A phenylalanine near the end of a β-strand was the landmark of this site on FabZ, the 3-hydroxyacyl-[acyl-carrier-protein] dehydratase from Alphaproteobacteria. The strand lay beside a short nonpolar stretch of helix and a loop bearing aromatic side chains.

Target sequence: MNKNITLEYNDIIKLIPHRHPFLMIDKIENLEENKKAIGIKMVSINEEYFKGHFPEYPVMPGVLIVEAMAQTAACLVSYSNKDYQGKKIVFLTGVDEAKFKKPIIPGNSVSLEVSFLNSRKNFFKFSGKAIVKNQVMAIANFSAMLTV

Starting minibinder, 65 residues: GIRVERDGNRLTATLERDGDSARVILEFDPATRTMIALRLRATSGELAIEVFAAAEAEFHRLFMN

In silico complex, binder last:
């Protein structure tokens, strides 16, 4: 059985409701159902948040790095659990700890490595890493809720 | 709206709107001018993004100039 699944843009928009300009991920790689997934984000200077963050030093806001991890987690949950598709989404409800080690800048290709930790009812917990060129740029443990 | 309070090396932002709420605590290191850790709880993803963004903006205001 093939455990390493790739989801392209057209697959992702069927799994989660996020759309341009708030859809933070371009592709999902190495999805293992109920275990982990890698979201891919190509960071472009043309993204709206660089207008104000910051004109002289464009850096991807930490809040959006964690949101991209959460969207990757949402794809993992939605793909792994057919009963959740068509439901009102998995969304960020908590961050237990996030650390921002190095700035993510335009031109970076970001791998958002997300692993499922545990769940109870409609709450899900994940660990995430944002990686650029094999360097960890940020880490977070976060929770999300599936609402109907 | 959003209230951002500072206590030493900790910023706390809270928001309540239309029955929803969010709270974030951001810890930073003033010597290295880095965000060390962040914790968040929210009943709405929109409010989660708003309080997170507000705390991060206040952190940058303290150390970007």
């Amino acid at each position: 059985m093939n455990k390493n699944i790739t989801l392209e843009y057209n697959d992702i928009i069927k799994l989660i409701p996020h759309r341009h300009p708030f859809l933070m991920i371009d592709k999902i790689e190495n999805l293992e159902e109920n275990k982990k997934a890698i979201g891919i984000k190509m960071v472009s200077i043309n993204e709206e948040y660089f207008k104000g963050h910051f004109p002289e030093y464009p850096v991807m806001p930490g809040v959006l790095i964690v949101e991209a991890m959460a969207q990757t987690a949402a794809c993992l949950v939605s793909y792994s659990n057919k009963d959740y598709q068509g439901k009102k989404i998995v969304f960020l409800t908590g961050v237990d700890e996030a650390k921002f080690k190095k700035p993510i800048i335009p031109g970076n290709s970001v791998s958002l490595e997300v692993s499922f930790l545990n769940s109870r009812k409609n709450f899900f917990k994940f660990s995430g890493k944002a990686i650029v060129k094999n360097q960890v740029m940020a880490i977070a443990n976060f929770s999300a809720m599936l609402t109907v | 709206g959003i209230r951002v309070e500072r206590d030493g090396n900790r910023l706390t932002a809270t928001l309540e709107r239309d029955g929803d709420s969010a709270r974030v605590i951001l810890e930073f290191d003033p010597a290295t001018r880095t965000m060390i850790a962040l914790r968040l709880r929210a009943t709405s993803g929109e409010l989660a993004i708003e309080v997170f963004a507000a705390a991060e903006a206040e952190f940058h205001r303290l150390f970007m100039n």

That phenylalanine, target F100, touched binder M35 at the outset, and the binder met the site with its fourth strand and its helix. All structures and binding outcomes here were predicted by computation, and none was measured in an experiment. Each trial made one or more swaps in the binder and was judged against the best design so far.

## Trial 1: Positions 45 and 64

The swaps were G to V at position 45, which grazed target F91 and L92, and M to L at position 64, which rested on target F54. They rendered the binder less sticky in the prediction, and the starting design stayed. The variant could not be placed reliably, so no contact explained the loss.

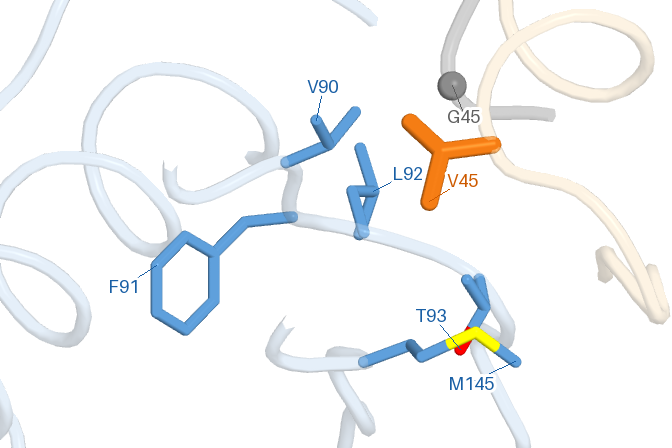
G to V at position 45 near target F91, L92 and T93, with the old side chain gray, the new one orange and target residues blue. Each close-up shows one of several predicted models, with close polar atoms joined by dashes; the text counts only contacts that most of the models share.

## Trial 2: Positions 35 and 56

M to Q at position 35 changed the strand residue lying on target F100. E to N at position 56 changed a helix residue that touched target P61 and hydrogen-bonded to the backbone of G62 and V63. Binding was expected to be stronger, and both swaps were carried forward.

Q35 took over those hydrogen bonds and packed against target P61, G62 and F100, while N56 leaned on target V63. Backbone groups at the start of a helix often lack partners, so an amide plausibly suited this spot, although neither swap was tested alone.

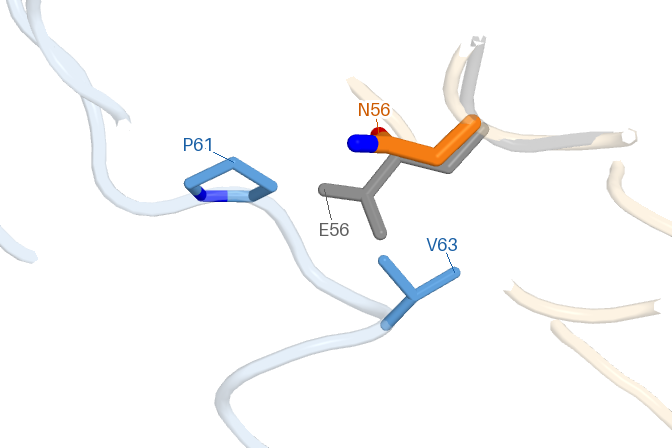
E to N at position 56 beside target P61 and V63, with the old binder laid onto the new pose.

## Trial 3: Positions 36, 39 and 60

This trial combined I to R at position 36, R to Q at position 39 and H to A at position 60. I36 had paired with the backbone of target F100, R39 had lain against target D96 and E97, and H60 had hydrogen-bonded to target H53. Predicted affinity was greatly lowered, and the swaps were dropped. No dependable pose emerged; removing a positive charge beside two acidic residues was one possible cause.

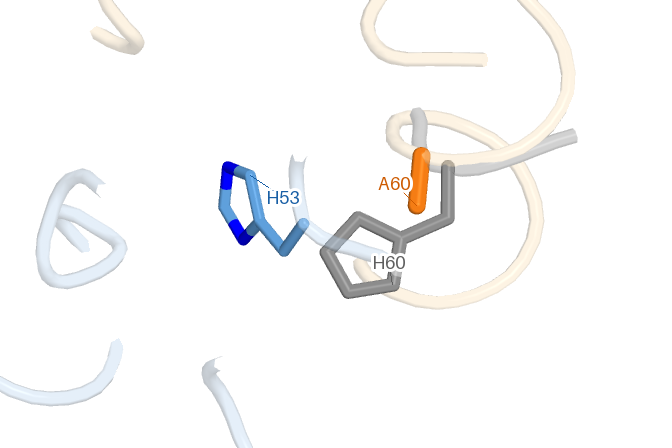
H to A at position 60 near target H53, with the variant laid onto the earlier pose.

## Trial 4: Positions 36, 40 and 52

Here I to V at position 36, L to T at position 40 and F to W at position 52 were examined. I36 had paired with target F100, L40 had covered target L92, G94 and V95, and F52 had touched target V66 and L92. Modelled binding was sharply diminished, and nothing was kept. The placement was uncertain, but a small polar threonine and a bulky tryptophan may both have fitted this nonpolar surface poorly.

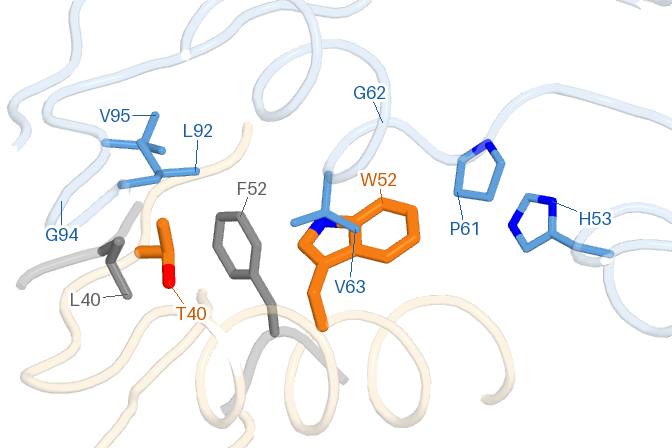
F to W at position 52 and L to T at position 40, with target V63, L92, G94 and V95.

## Trial 5: Positions 36, 37 and 59

I to V at position 36, opposite target F100, came with A to L at position 37 and F to N at position 59. A37 had only brushed target E97 through F100, whereas F59 had packed against target H53 and F54. Computed affinity turned out far lower, and the variant was discarded. It had no trustworthy pose, though the loss of aromatic packing may have contributed.

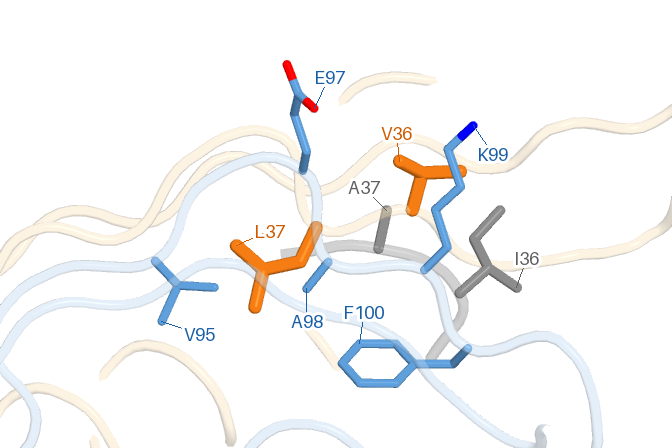
A to L at position 37 and I to V at position 36, along target E97 to F100.

## Trial 6: Position 36

The lone swap was I to S at position 36, whose backbone had hydrogen-bonded to target F100. The prediction classed it as strongly affinity-reducing, and I36 stayed. No clear bound arrangement was found. Serine has the same backbone groups, so the side chain apparently mattered, perhaps because isoleucine favors a strand and supported the binder's own fold.

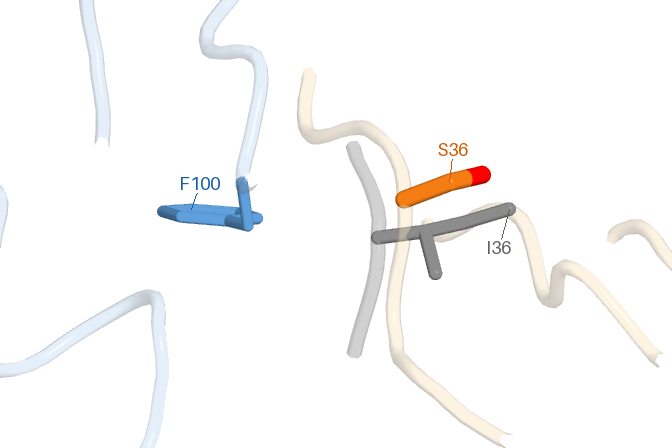
I to S at position 36 beside target F100.

## Trial 7: Position 34

T to R at position 34 replaced a strand residue with no lasting target contact. It left the modelled binder about as sticky as before and was not adopted. R34 hydrogen-bonded to the backbone of target F100 and K101 and lay along K102 and P103, while binder F59 lost touch with target H53. The cost of ordering a flexible arginine may have offset the new contacts.

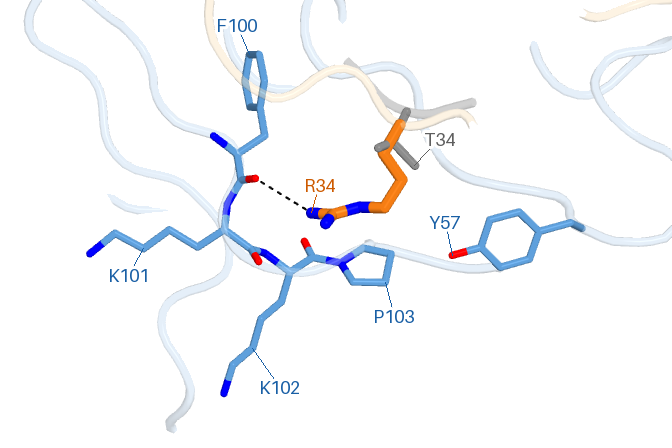
T to R at position 34 with target F100, K101, K102 and P103.

## Trial 8: Positions 33 and 60

R to F at position 33 removed a side chain that touched target F54 and Y57 and formed a salt bridge with target E56. H to N at position 60 replaced a hydrogen-bond partner of target H53. Binding was expected to be weaker than for the best design so far, and the pair was set aside.

F33 found no steady partner, while N60 touched target H53 and F54. Losing the arginine's packing and charge pairing was a plausible cause, though it was not isolated.

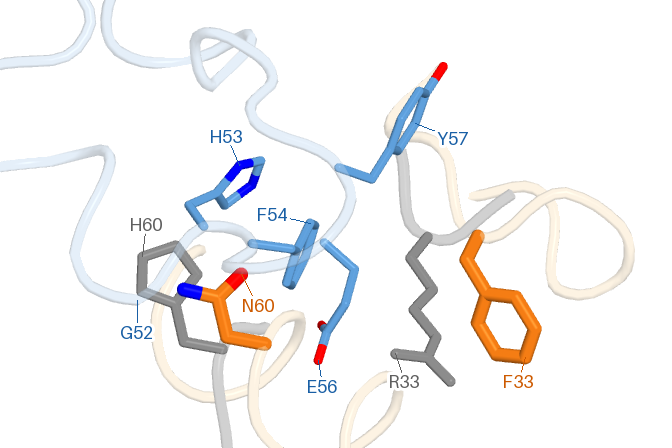
H to N at position 60 and R to F at position 33, with target H53, F54, E56 and Y57.

## Trial 9: Positions 36, 37 and 45

The swaps were I to R at position 36, A to L at position 37 and G to P at position 45. I36 had paired with target F100, A37 had skimmed target E97 through F100, and G45 had grazed target F91 and L92. Predicted affinity was lowered, and the set was not kept.

The binder shifted, with L37 on target V95, A98 and F100, and P45 on target F91. R36 sat close to the like charge of target K99, and Q35 lost its hydrogen bonds to target G62 and V63. Either could have outweighed the added packing.

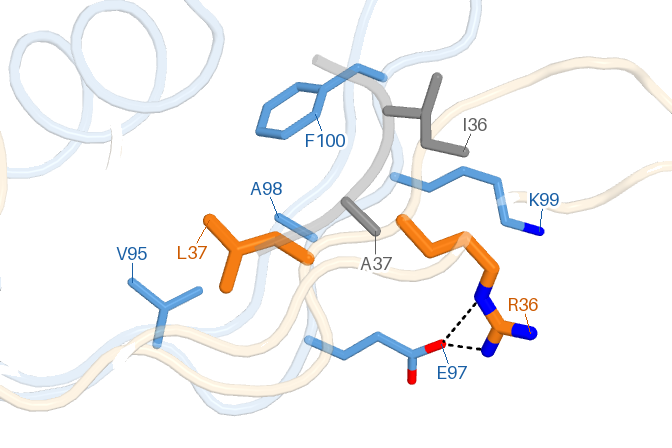
A to L at position 37 and I to R at position 36, with target V95, A98, K99 and F100.

## Trial 10: Position 38

Here L to M at position 38 was examined. L38 had nestled among target V63, V95 and F100 and paired with the backbone of A98. Computed binding was essentially unaffected, and leucine stayed. M38 kept those contacts and reached target V66, which binder F52 gave up. A flexible nonpolar chain of similar size seemed an even trade.

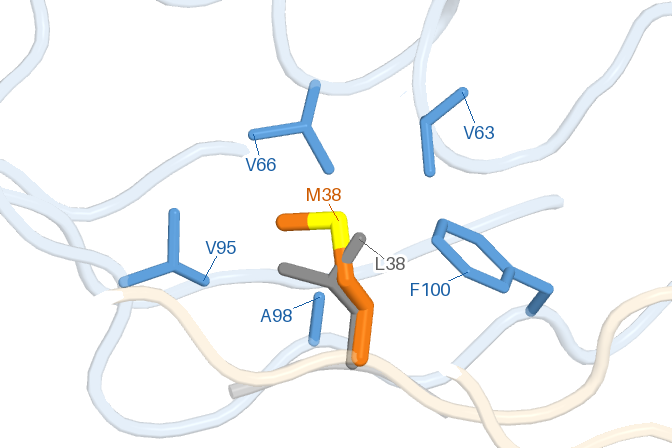
L to M at position 38 among target V63, V66, V95, A98 and F100.

## Trial 11: Positions 36, 38 and 40

I to L at position 36, L to H at position 38 and L to Y at position 40 altered the residues paired with target F100, A98 and V95, respectively. Predicted affinity turned out much lower, and all three were discarded. The binder had no settled position, possibly because rings with polar groups fitted badly where the leucines had met nonpolar side chains.

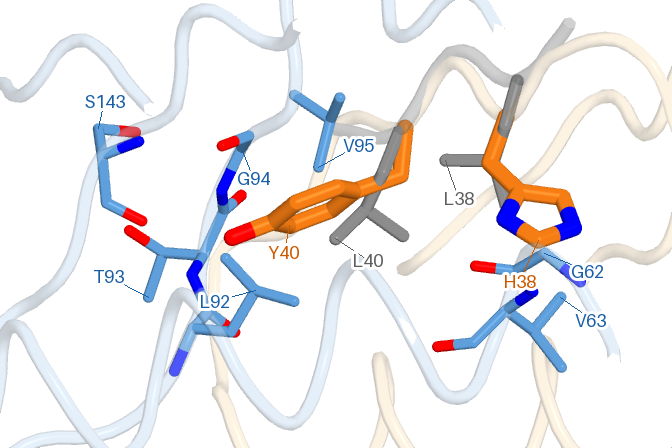
L to Y at position 40 and L to H at position 38 near target V63, L92 and V95, with the variant laid onto the earlier pose.

## Trial 12: Position 38

L to V at position 38 shortened the side chain touching target V63, V95 and F100. The swap was classed as strongly affinity-reducing in the prediction, and L38 remained. No reliable complex was obtained. Since methionine had been tolerated, the position probably needed reach as well as nonpolar character.

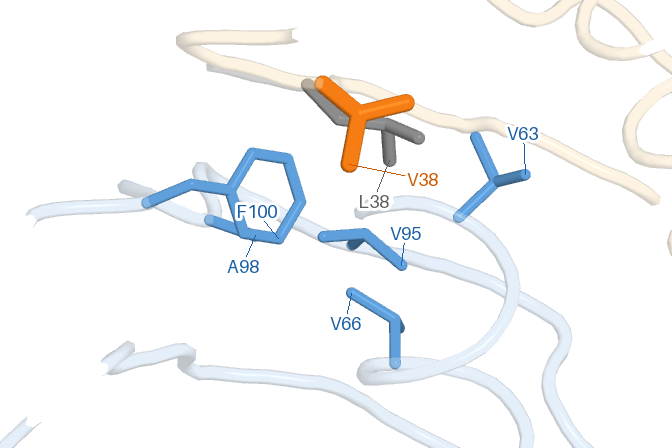
L to V at position 38 with target V63, V66, V95 and F100.

## Trial 13: Positions 39, 42 and 63

This trial joined R to W at position 39, A to L at position 42 and F to W at position 63. R39 had touched target D96 and E97, A42 had paired with target T93, and F63 had rested on target F54. The swaps rendered the modelled binder far less sticky and were dropped. Crowding was conceivable, but without a credible pose no single swap could be blamed.

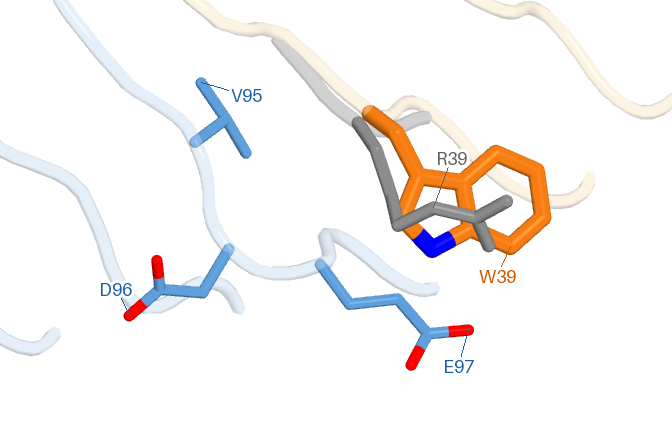
R to W at position 39 near target V95, D96 and E97, with the variant laid onto the earlier pose.

## Trial 14: Positions 34, 37 and 60

T to R at position 34 came with A to S at position 37 and H to N at position 60. T34 had lacked a steady partner, A37 had brushed the target strand, and H60 had hydrogen-bonded to target H53. Binding was expected to be stronger, and this became the best design so far.

R34 lay against target Y57, K102 and P103 and bonded to the backbone of F100. S37 made only glancing contact, and N60 kept the hydrogen bond to target H53. Because R34 alone had been neutral, the gain seemed to require one or both of the other swaps, though the contacts did not show why.

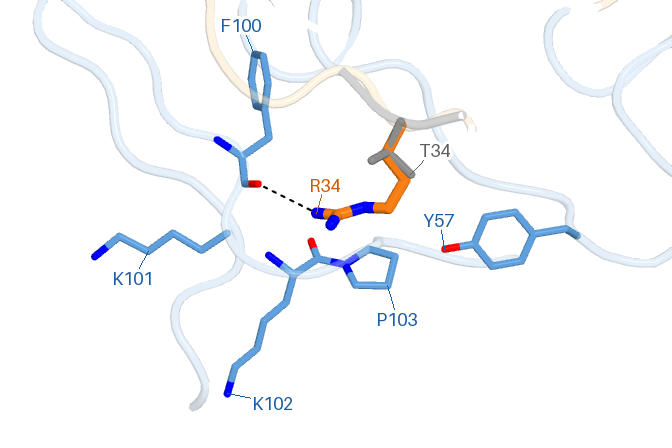
T to R at position 34 with target Y57, F100, K102 and P103.

## Trial 15: Position 52

F to L at position 52 trimmed a helix residue that had touched target V66 and L92. Predicted affinity was raised, and the swap was carried forward. L52 packed against target V63 instead, and binder L40 gained contact with target T93. The smaller nonpolar side chain may have let helix and strand settle more comfortably onto the site.

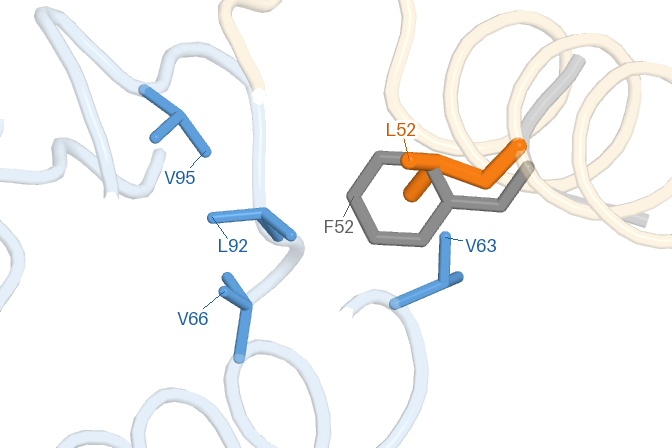
F to L at position 52 with target V63, V66, L92 and V95.

## Trial 16: Position 52

Here L to Y at position 52 was examined, replacing the leucine on target V63. Modelled binding was greatly diminished, and L52 stayed.

Y52 still touched target V63 and added a hydrogen bond to E67, and R34 gained one to the backbone of target K101. However, Q35 lost its packing against target P61, as did A42 against target T93. The new bonds probably could not repay the cost of fitting a large ring and stripping water from its hydroxyl.

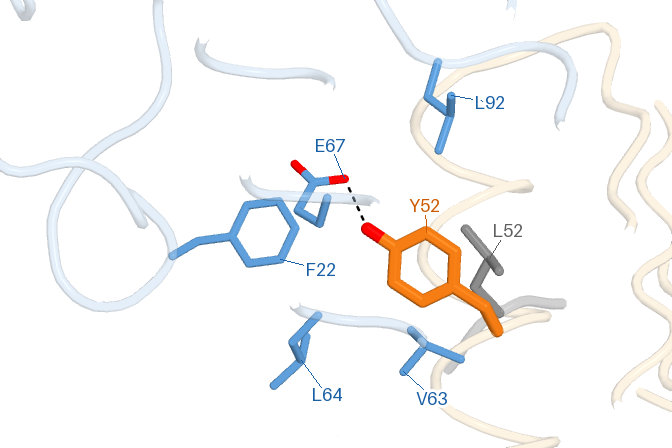
L to Y at position 52 with target F22, V63, E67 and L92.

## Trial 17: Positions 34, 38 and 40

The swaps were R to Y at position 34, L to F at position 38 and L to A at position 40. R34 had engaged target F100, K102 and P103, L38 had met target V63, V95 and F100, and L40 had spanned target L92 through V95. Computed affinity turned out far lower, and none was kept. The pose was unresolved; enlarging one leucine while shrinking the other may have spoiled the strand's fit.

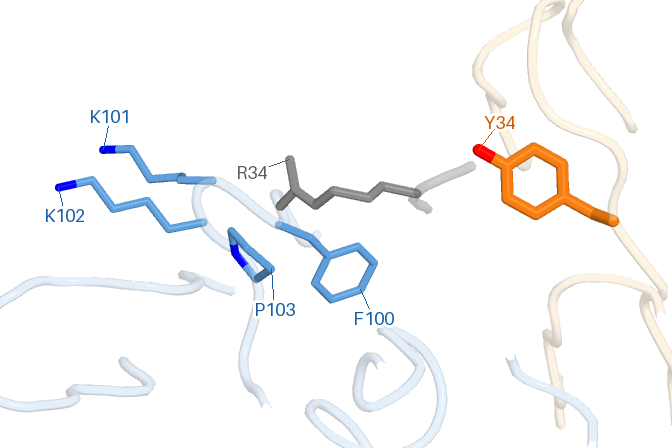
R to Y at position 34 near target F100 to P103, with the variant laid onto the earlier pose.

## Trial 18: Position 45

G to P at position 45 changed a helix residue in only faint contact with target F91, L92 and T93. The prediction classed it as affinity-enhancing, and it was kept.

P45 packed against target F91, T93, M145 and T147, while binder L38 exchanged target V95 for V66. Proline likely supplied a compact nonpolar surface and stiffened the start of the helix. The loss in trial 9 therefore probably reflected the accompanying swaps or the earlier background.

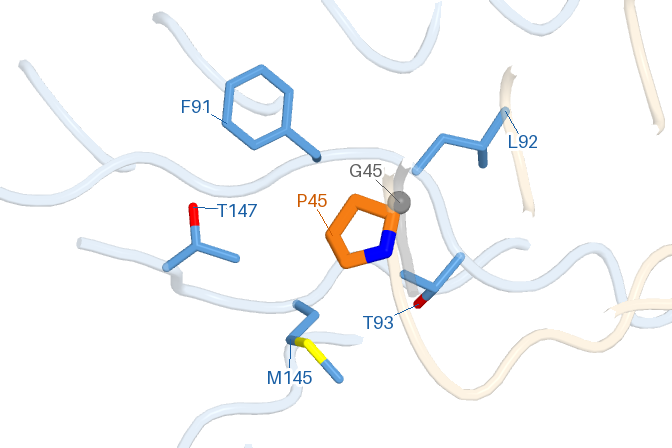
G to P at position 45 with target F91, T93, M145 and T147.

## Trial 19: Positions 34 and 35

R to M at position 34 and Q to R at position 35 replaced side chains that hydrogen-bonded to the target backbone, the first at F100 and K101 and the second at G62 and V63. Together they rendered the binder much less sticky in the prediction and were rejected. No convincing pose was found. Methionine cannot donate arginine's hydrogen bonds, and a positive charge may have been unwelcome at the start of the target helix.

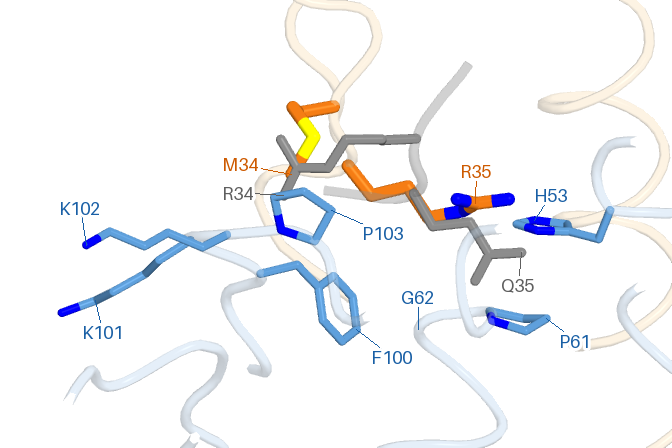
Q to R at position 35 and R to M at position 34, with target P61, G62, F100 and K101.

## The resulting design

The best design overall came from trial 18 and was predicted to bind far better than the start, with a confidently modelled interface. Its new residues were R34, Q35, S37, P45, L52, N56 and N60.

Final sequence: GIRVERDGNRLTATLERDGDSARVILEFDPATRRQISLRLRATSPELAIEVLAAANAEFNRLFMN

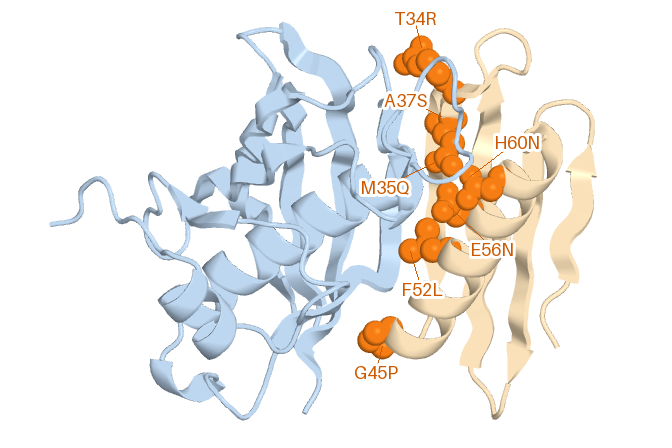
The whole final complex, with the target pale blue, the binder pale orange and side chains that differ from the start as orange spheres.

The predictions favored a binder strand paired with the target's strand, through backbone bonds from I36, L38, L40 and A42 to target F100, A98, V95 and T93. Position 36 did best as isoleucine, and position 38 needed the nonpolar reach of leucine or methionine. Leucine at 40 and alanine at 42 also appeared suitable, though they were changed only alongside other residues.

Around that strand, the favored designs used Q35 and R34 to hydrogen-bond to target backbone, a compact proline at 45 against target F91, and leucine at 52 against target V63. They retained R33, F59 and F63 around target F54, and R39 beside target E97.

The clearest things to avoid, each predicted from a single swap, were serine at 36, valine at 38 and tyrosine at 52. Combined swaps also cautioned, less directly, against rings at 38 or 40, a positive charge beside target K99, and giving up the amide at 35.